Designing a minibinder against an SRPBCC family protein

A glutamine stands out at this binding site as its only residue on a strand. Beside it lie a short stretch of loop and a helical surface rich in leucine, edged by an arginine and a lysine. The target is an SRPBCC family protein from a Solirubrobacterales bacterium, possibly one domain of it, and the binder has 75 residues. Every structure here is predicted, and every verdict on binding is computed from those structures rather than measured.

Target sequence: MRTFTAHATAASGPHEVVQLLTDPDAIARWAPIPFEVLELDKRQLYPGATVRVRGQLAGQSAEFSVHVLEVSDERLTLVAQGPISIDVEYQLAPARGGSAIRASVSVLGHGLIGRLLAKATEALLAAGALQSSLNRLASQPQTAIAA

Starting binder: MDFDFRDDLSDEDRRFLRIYAAAFREFVRDYRREAEENGMDEEDFIEELIEAAEIFFGRFISAEDALEFVRLFLR

Modelled complex:
Amino acid sequence: MRTFTAHATAASGPHEVVQLLTDPDAIARWAPIPFEVLELDKRQLYPGATVRVRGQLAGQSAEFSVHVLEVSDERLTLVAQGPISIDVEYQLAPARGGSAIRASVSVLGHGLIGRLLAKATEALLAAGALQSSLNRLASQPQTAIAA
Amino acid sequence: MDFDFRDDLSDEDRRFLRIYAAAFREFVRDYRREAEENGMDEEDFIEELIEAAEIFFGRFISAEDALEFVRLFLR
């Protein structure tokens, strides 16, 4: 199983970065793929939440159950489960003038079509999709409400 | 790859096509080995590859061309 990593520095502190990581509207602005939320109880992601989404992954439409594991000013972890399983981790640390962010993703395919989709997804990650997404996250302004 | 794709592809489409083709080539190699080990009928094997190709390349090729497209990866 291959893990892909990316690093960026944001001008916002870790607490503000967590707001961008847990707000579905913000995620839609920085995520590497389009998606639609199918079921969501609250406005923000929280530990133990399960969110159903439909996403475009490597050019294919698929449904995922997203299980949020940890949310803090230091770390966010989740697992998206569908035709492939995607493990996601963001690590946050204070840095001079803002935050240092590390993102990690790994992918596992299920069945014939899932294995092909996983290989295509890994190829996109190797081509820099995670780093490009993280750069967008790090460049986001704080949400308008927090101003 | 010599195949008659749509000629209005964007630079992004061509990048995705290259990524998908590379992934498909690896998939076909692994799946061919598995099919041979399991004694899978050649017709069933080809049909499954055509289905996978239509799913991943269907917006770049016509359905009538799917077999010809799959053959590029079996050589």

In the starting model, the binder's first helix lays Phe16, Ile19, Tyr20, Ala23, Phe24, Phe27 and Tyr31 along the target's helical surface, while its Asp30 and Glu34 pair with target Lys119 and Arg115. From the second helix, Glu48 rests against target Leu112, and Ile55 and Phe56 reach target Ile113 and the glutamine, Gln60. Each step makes replacements in the binder and compares the variant with the parent sequence, the highest-ranked design up to that point.

1. What follows from Phe24Asn in the first helix and Ile55Leu in the second? Result: The variant ranks lower, and the parent sequence stays. Phe24 had covered target Leu116, while Ile55 touched target Ile113 and made a backbone hydrogen bond to Gln60. The variant cannot be placed reliably on the target. A polar amide is a plausible misfit against leucine, but this step cannot separate the two replacements.

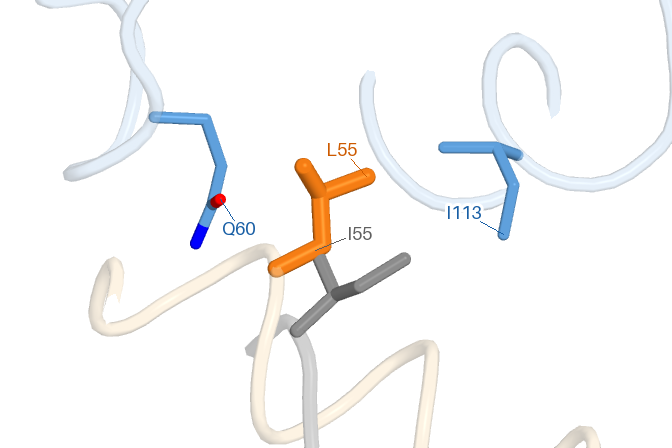
Ile55Leu near target Gln60 and Ile113, with the variant laid onto the earlier design's pose; the old side chain is gray, the new one orange and target residues blue. Each close-up shows one of several predicted models, with close polar atoms joined by dashes; the discussion ignores those that don't recur across predictions.

2. How does the binder fare with Glu26Gln in the first helix and Phe56Ile in the second? Result: It ranks about level, and neither replacement is kept. Position 26 only grazes target Lys119 in either form. Phe56 had spread across target Gln60, Ile113, Leu116 and Leu117, whereas isoleucine keeps just Leu116. Contact with Lys119 also passes from binder Ala23 to Phe27. The ring's broad reach seems dispensable in this parent sequence.

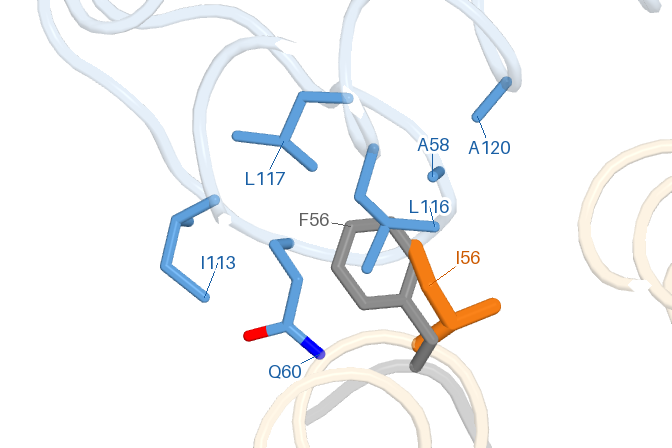
Phe56Ile with target Ala58, Gln60, Ile113, Leu116, Leu117 and Ala120.

3. What does Phe56Ala do on its own? Result: Predicted binding is essentially unchanged, so Phe56 stays. Alanine still touches target Leu116 but gives up the ring's other partners, and binder Arg59 comes to rest against target Gly59. That new contact may offer some compensation.

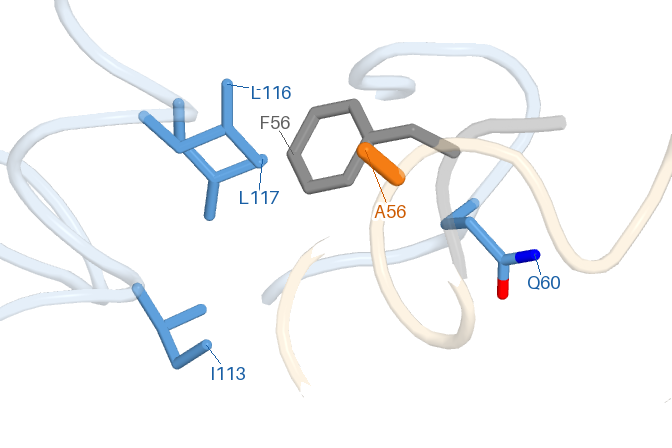
Phe56Ala with target Gln60, Ile113, Leu116 and Leu117.

4. What happens when Tyr20Lys in the first helix accompanies Ile55Trp in the second? Result: The variant outperforms the parent sequence in silico, and both replacements carry forward. Lysine keeps tyrosine's hydrogen bond to the backbone of target Ala58, but loses the one to Gly59 and the packing against Ala58 and Ala120. Tryptophan retains the backbone bond to target Gln60 and the contact with Ile113, and now also lies against Gln60 and Leu117. Binder Phe56 trades Leu117 for Ala120 and gains its own backbone bond to Gln60. The large indole may fill this hydrophobic patch better, though the credit belongs to the pair.

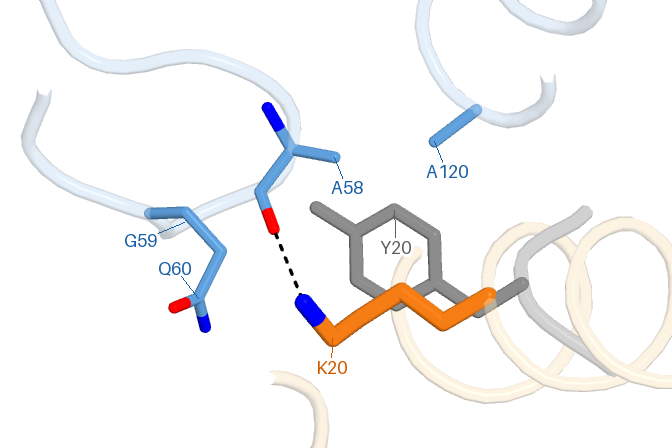
Tyr20Lys with target Ala58, Gly59, Gln60 and Ala120.

5. With Trp55 next door, what is the effect of Phe56Asn? Result: The calculation disfavors it, and it is dropped. Phe56 had bonded to target Gln60 through the backbone and nestled against Gln60, Leu116 and Ala120. With asparagine, no dependable arrangement of the complex emerges. Its amide probably suits this largely nonpolar spot poorly, and the ring may matter more now that its surroundings have changed.

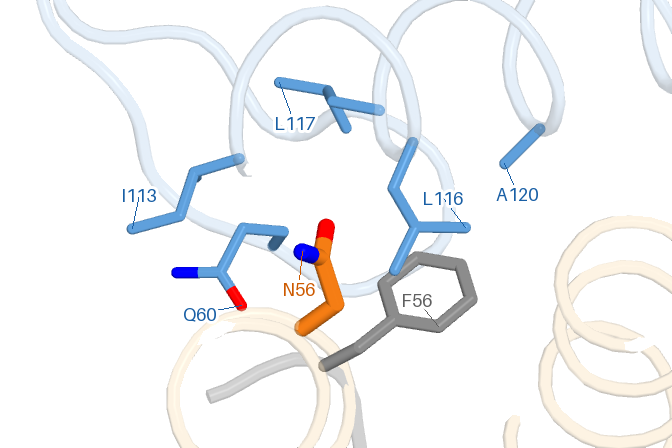
Phe56Asn with target Gln60, Ile113, Leu116, Leu117 and Ala120.

6. How do Lys20Gln and Ala52Gly, one in each helix, affect the design? Result: Predicted binding is far weaker, and both are discarded. Lys20 had donated a hydrogen bond to the backbone of target Ala58, and Ala52 sat at the fringe of target Ile113 and Leu116. The variant's position is uncertain. Glutamine is shorter and uncharged, and glycine tends to loosen helices, so either could contribute.

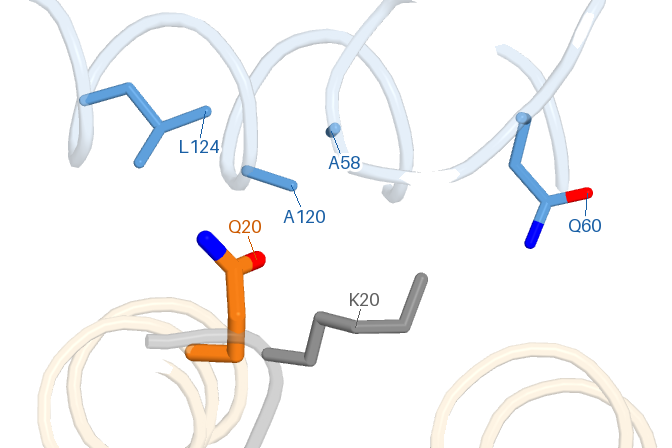
Lys20Gln with target Ala58, Gln60, Ala120 and Leu124.

7. What does Phe24Asn do as a single replacement? Result: It underperforms by a wide margin in silico, so Phe24 remains. The ring had rested on target Leu116, and without it the prediction settles on no trustworthy complex. Here the loss belongs to position 24 alone, which suggests that a small polar side chain cannot stand in for this hydrophobic cover.

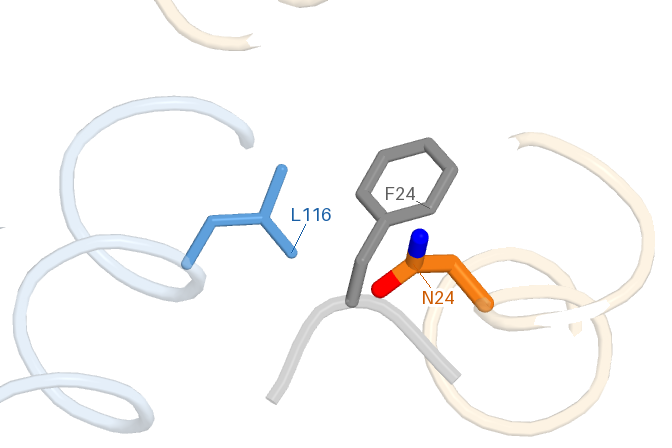
Phe24Asn beside target Leu116.

8. What comes of placing two tyrosines in the first helix, Phe27Tyr and Glu34Tyr? Result: The variant is predicted to bind more weakly and is set aside. Phe27 had lain across target Leu112 and Leu116, and Glu34 formed a salt bridge with target Arg115. The new contacts cannot be read with confidence. A hydroxyl near the leucines or the loss of a negative charge could be responsible.

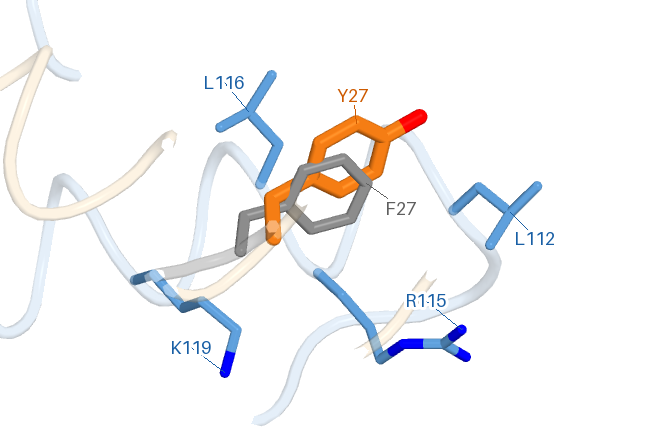
Phe27Tyr with target Leu112, Arg115, Leu116 and Lys119.

9. How does Phe56Val compare with the parent sequence? Result: It ranks lower and is not kept. Valine holds on to target Leu116 but loses Ala120 and Gln60, including the backbone hydrogen bond, while binder Glu51 picks up target Ile113. Smaller side chains were tolerated in steps 2 and 3, so the ring's value probably depends on the arrangement that came with Lys20 and Trp55.

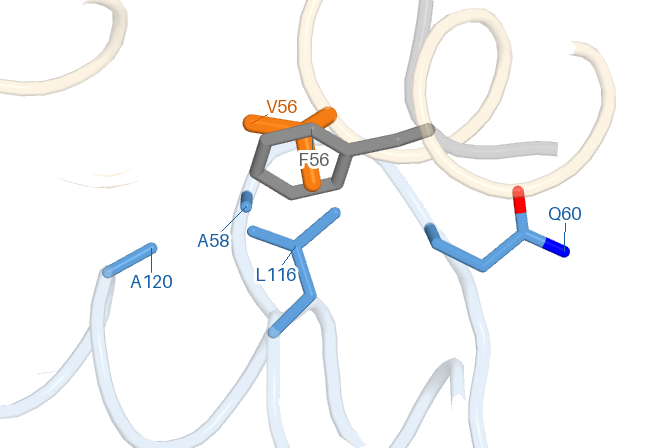
Phe56Val with target Ala58, Gln60, Leu116 and Ala120.

10. What is the outcome of Ala23Leu, midway along the first helix? Result: Predicted binding is weaker, and alanine stays. Ala23 had fitted against target Lys119 and Ala120, but the larger leucine merely brushes Lys119, and binder Ile19 loses target Leu124. A bigger side chain making less contact suggests that it pushes the helices apart where they need to lie close.

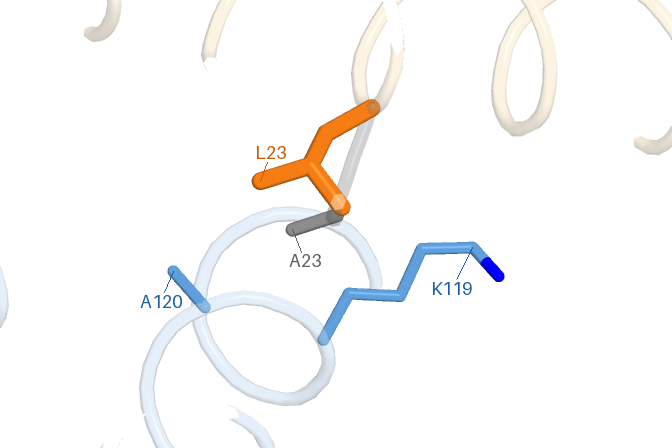
Ala23Leu with target Lys119 and Ala120.

11. What happens with Tyr31Glu, farther along the same helix? Result: The calculation favors it, and it joins the parent sequence. Tyrosine had leaned on target Leu112. Glutamate instead forms a salt bridge with target Arg115, taking over from binder Glu34, and Phe27 gains contact with target Lys119. This positively charged edge of the site seems better served by an acid at position 31 than by a ring.

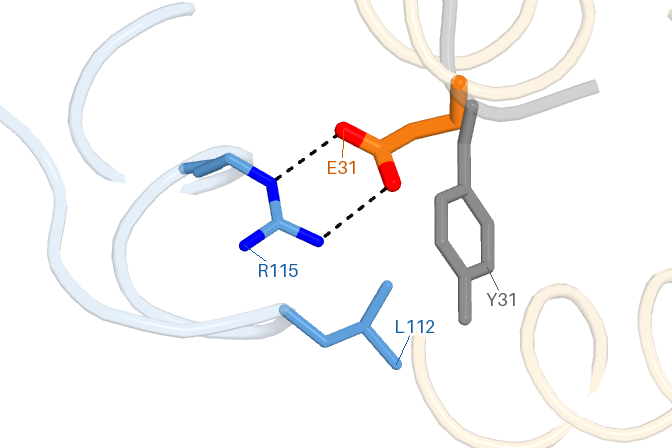
Tyr31Glu with target Leu112 and Arg115.

12. How does the first helix respond to Phe24Tyr together with Glu31Arg? Result: The pair underperforms in silico and is dropped. Tyr24 still covers target Leu116, while Arg31 gives up the salt bridge to target Arg115 and lies against Leu112. Binder Glu34 resumes its pairing with Arg115, and Glu26 forms a salt bridge with target Lys119 as Phe27 loses touch with it. Putting a positive charge near Arg115 is a likely cost, but the added hydroxyl cannot be cleared.

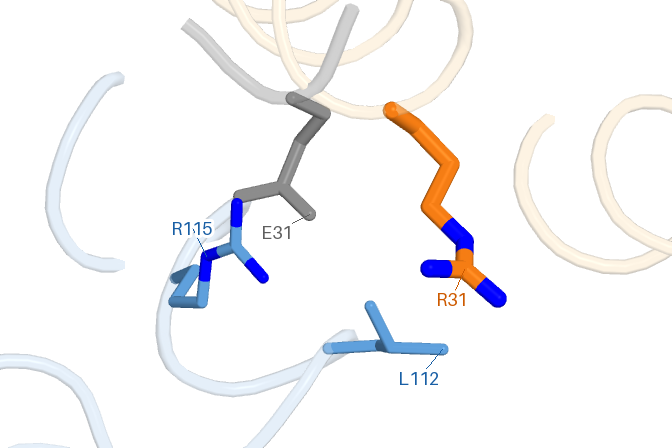
Glu31Arg with target Leu112 and Arg115.

13. What do Phe3Val, in the opening loop, and Arg14Leu, early in the first helix, change? Result: The ranking hardly moves, and the parent sequence stands. Neither position has lasting contact with the target before or after, which fits the lack of effect.

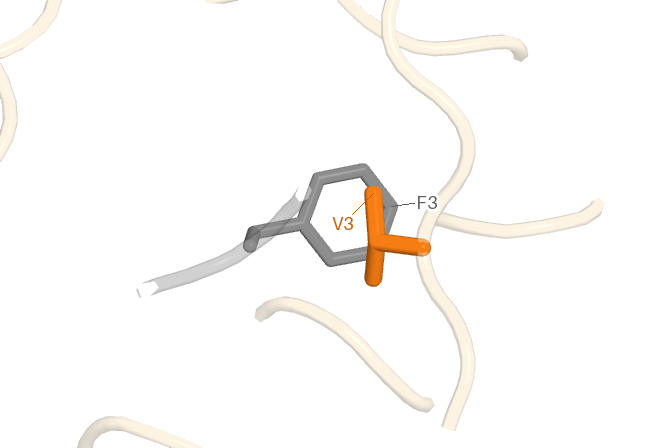
Phe3Val, with the old binder laid onto the new pose and no target residue close enough to draw.

14. What is the effect of Asn38Arg at the end of the first helix? Result: Predicted binding stays about the same, and the replacement is not adopted. Both side chains remain clear of the target, so the added charge apparently has little to act on.

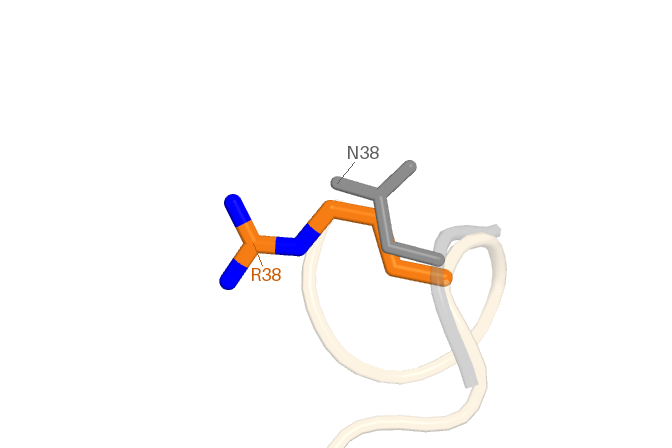
Asn38Arg, with no target residue close enough to draw.

15. How do the neighboring replacements Glu26Gln and Phe27Met fare? Result: The variant ranks far lower, and both are rejected. Glu26 only skimmed target Lys119, but Phe27 spanned target Leu112, Arg115, Leu116 and Lys119. No reliable binding geometry is found for the variant. Since Glu26Gln was part of a neutral pair in step 2, suspicion falls on exchanging a flat, rigid ring for flexible methionine, although that change is not tested alone.

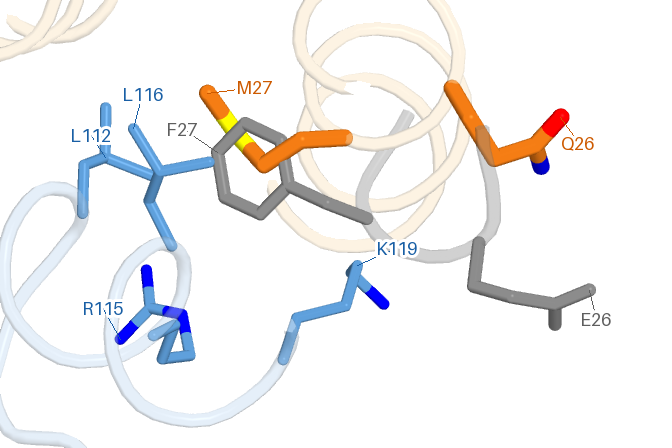
Phe27Met and Glu26Gln with target Leu112, Arg115, Leu116 and Lys119.

16. What follows from Ala21Leu in the first helix and Gly58Pro in the loop after the second? Result: The variant is predicted to bind more tightly and becomes the parent sequence. Position 21 stays off the target, and binder Pro58 makes only glancing contact with target Gln60, where glycine had no steady contact. These contacts do not explain the gain. Proline may stiffen the loop, or leucine may steady the binder's fold.

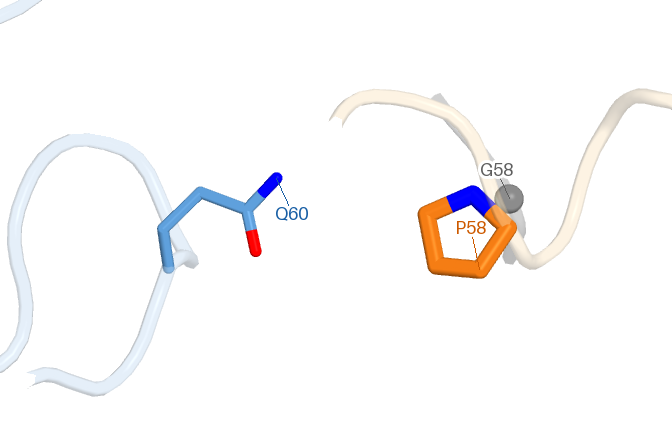
Gly58Pro beside target Gln60.

17. What does Arg32Lys do in the first helix? Result: The calculation has no clear preference, so arginine stays. The replacement preserves the positive charge, and neither side chain engages the target consistently.

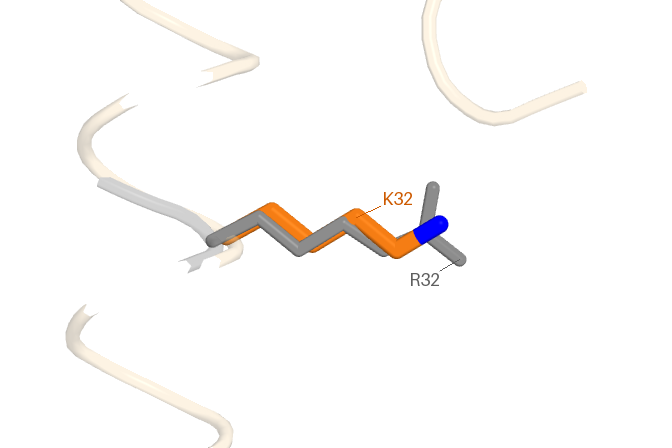
Arg32Lys, with no target residue close enough to draw.

18. What comes of Asp11Pro and Phe16Leu, both early in the first helix? Result: The variant performs on a par with the parent sequence in silico and is not carried forward. Position 11 lies away from the target, and Leu16 rests on target Ala58 just as phenylalanine does. Binder Trp55 regains a backbone hydrogen bond to target Gln60, without evident benefit. An aliphatic side chain appears sufficient at position 16.

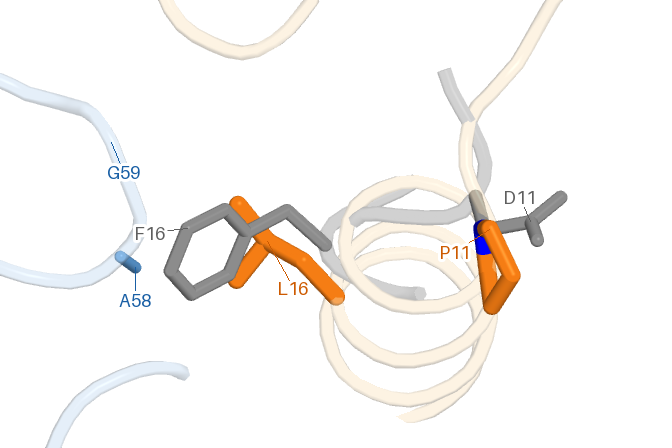
Phe16Leu and Asp11Pro with target Ala58 and Gly59.

19. How does the design fare with Phe24Ile? Result: Predicted binding is much weaker, and Phe24 is retained. The ring's contact with target Leu116 gives way to a complex that cannot be modelled with confidence. Taken with step 7, this suggests that hydrophobicity alone is not enough, and that the position needs the reach or flat shape of an aromatic ring.

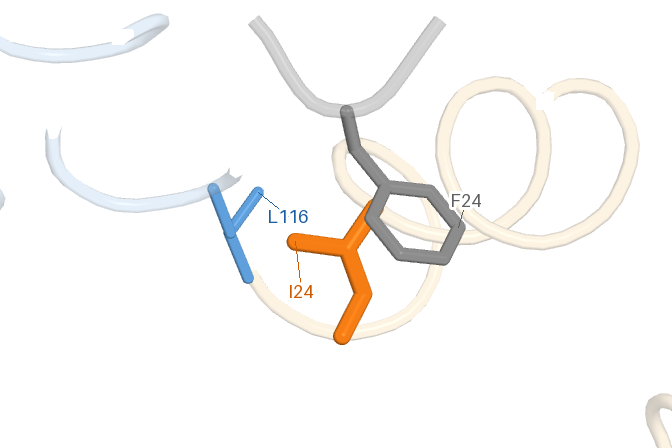
Phe24Ile beside target Leu116.

The best design overall is the one from step 16. It carries Tyr20Lys, Ala21Leu, Tyr31Glu, Ile55Trp and Gly58Pro, ranks far higher than the start, and has a confidently predicted interface.

Final binder: MDFDFRDDLSDEDRRFLRIKLAAFREFVRDERREAEENGMDEEDFIEELIEAAEWFFPRFISAEDALEFVRLFLR

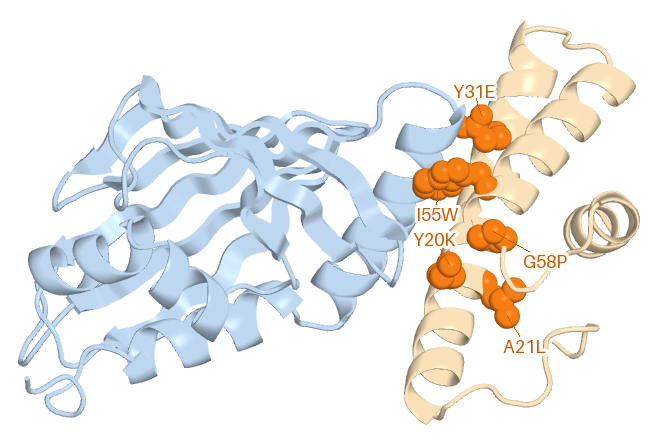
The whole final complex, with the target pale blue, the binder pale orange and side chains that differ from the start as orange spheres.

The predictions favor an aromatic core laid over the target's hydrophobic helical surface. Binder Phe24 covers target Leu116, and Phe27 spans Leu112, Arg115 and Leu116, with the evidence for phenylalanine firmest at position 24. Binder Trp55 lies against target Gln60, Ile113 and Leu117, and beside it Phe56 reaches Leu116 and Ala120 and bonds to Gln60 through the backbone. Lys20 arrives with Trp55 but has no steady contact in the final model, so its own worth is unsettled, as is that of Leu21 and Pro58 individually.

Around this core, the calculation favors a small side chain at binder position 23, against target Lys119 and Ala120, and an acid at position 31 for target Arg115. Binder Asp30 pairs with Lys119, Ile19 meets Leu124, and Glu48 and Ala52 flank Leu112, though none of these is varied alone. Position 16 accepts phenylalanine or leucine against target Ala58.

The changes to avoid, on these predictions, are asparagine or isoleucine at binder position 24, a bulky leucine at 23, and asparagine or valine at 56 once Lys20 and Trp55 are present. Replacing Phe27, putting arginine at 31, and combining Gln20 with Gly52 are also disfavored, on evidence from paired replacements only.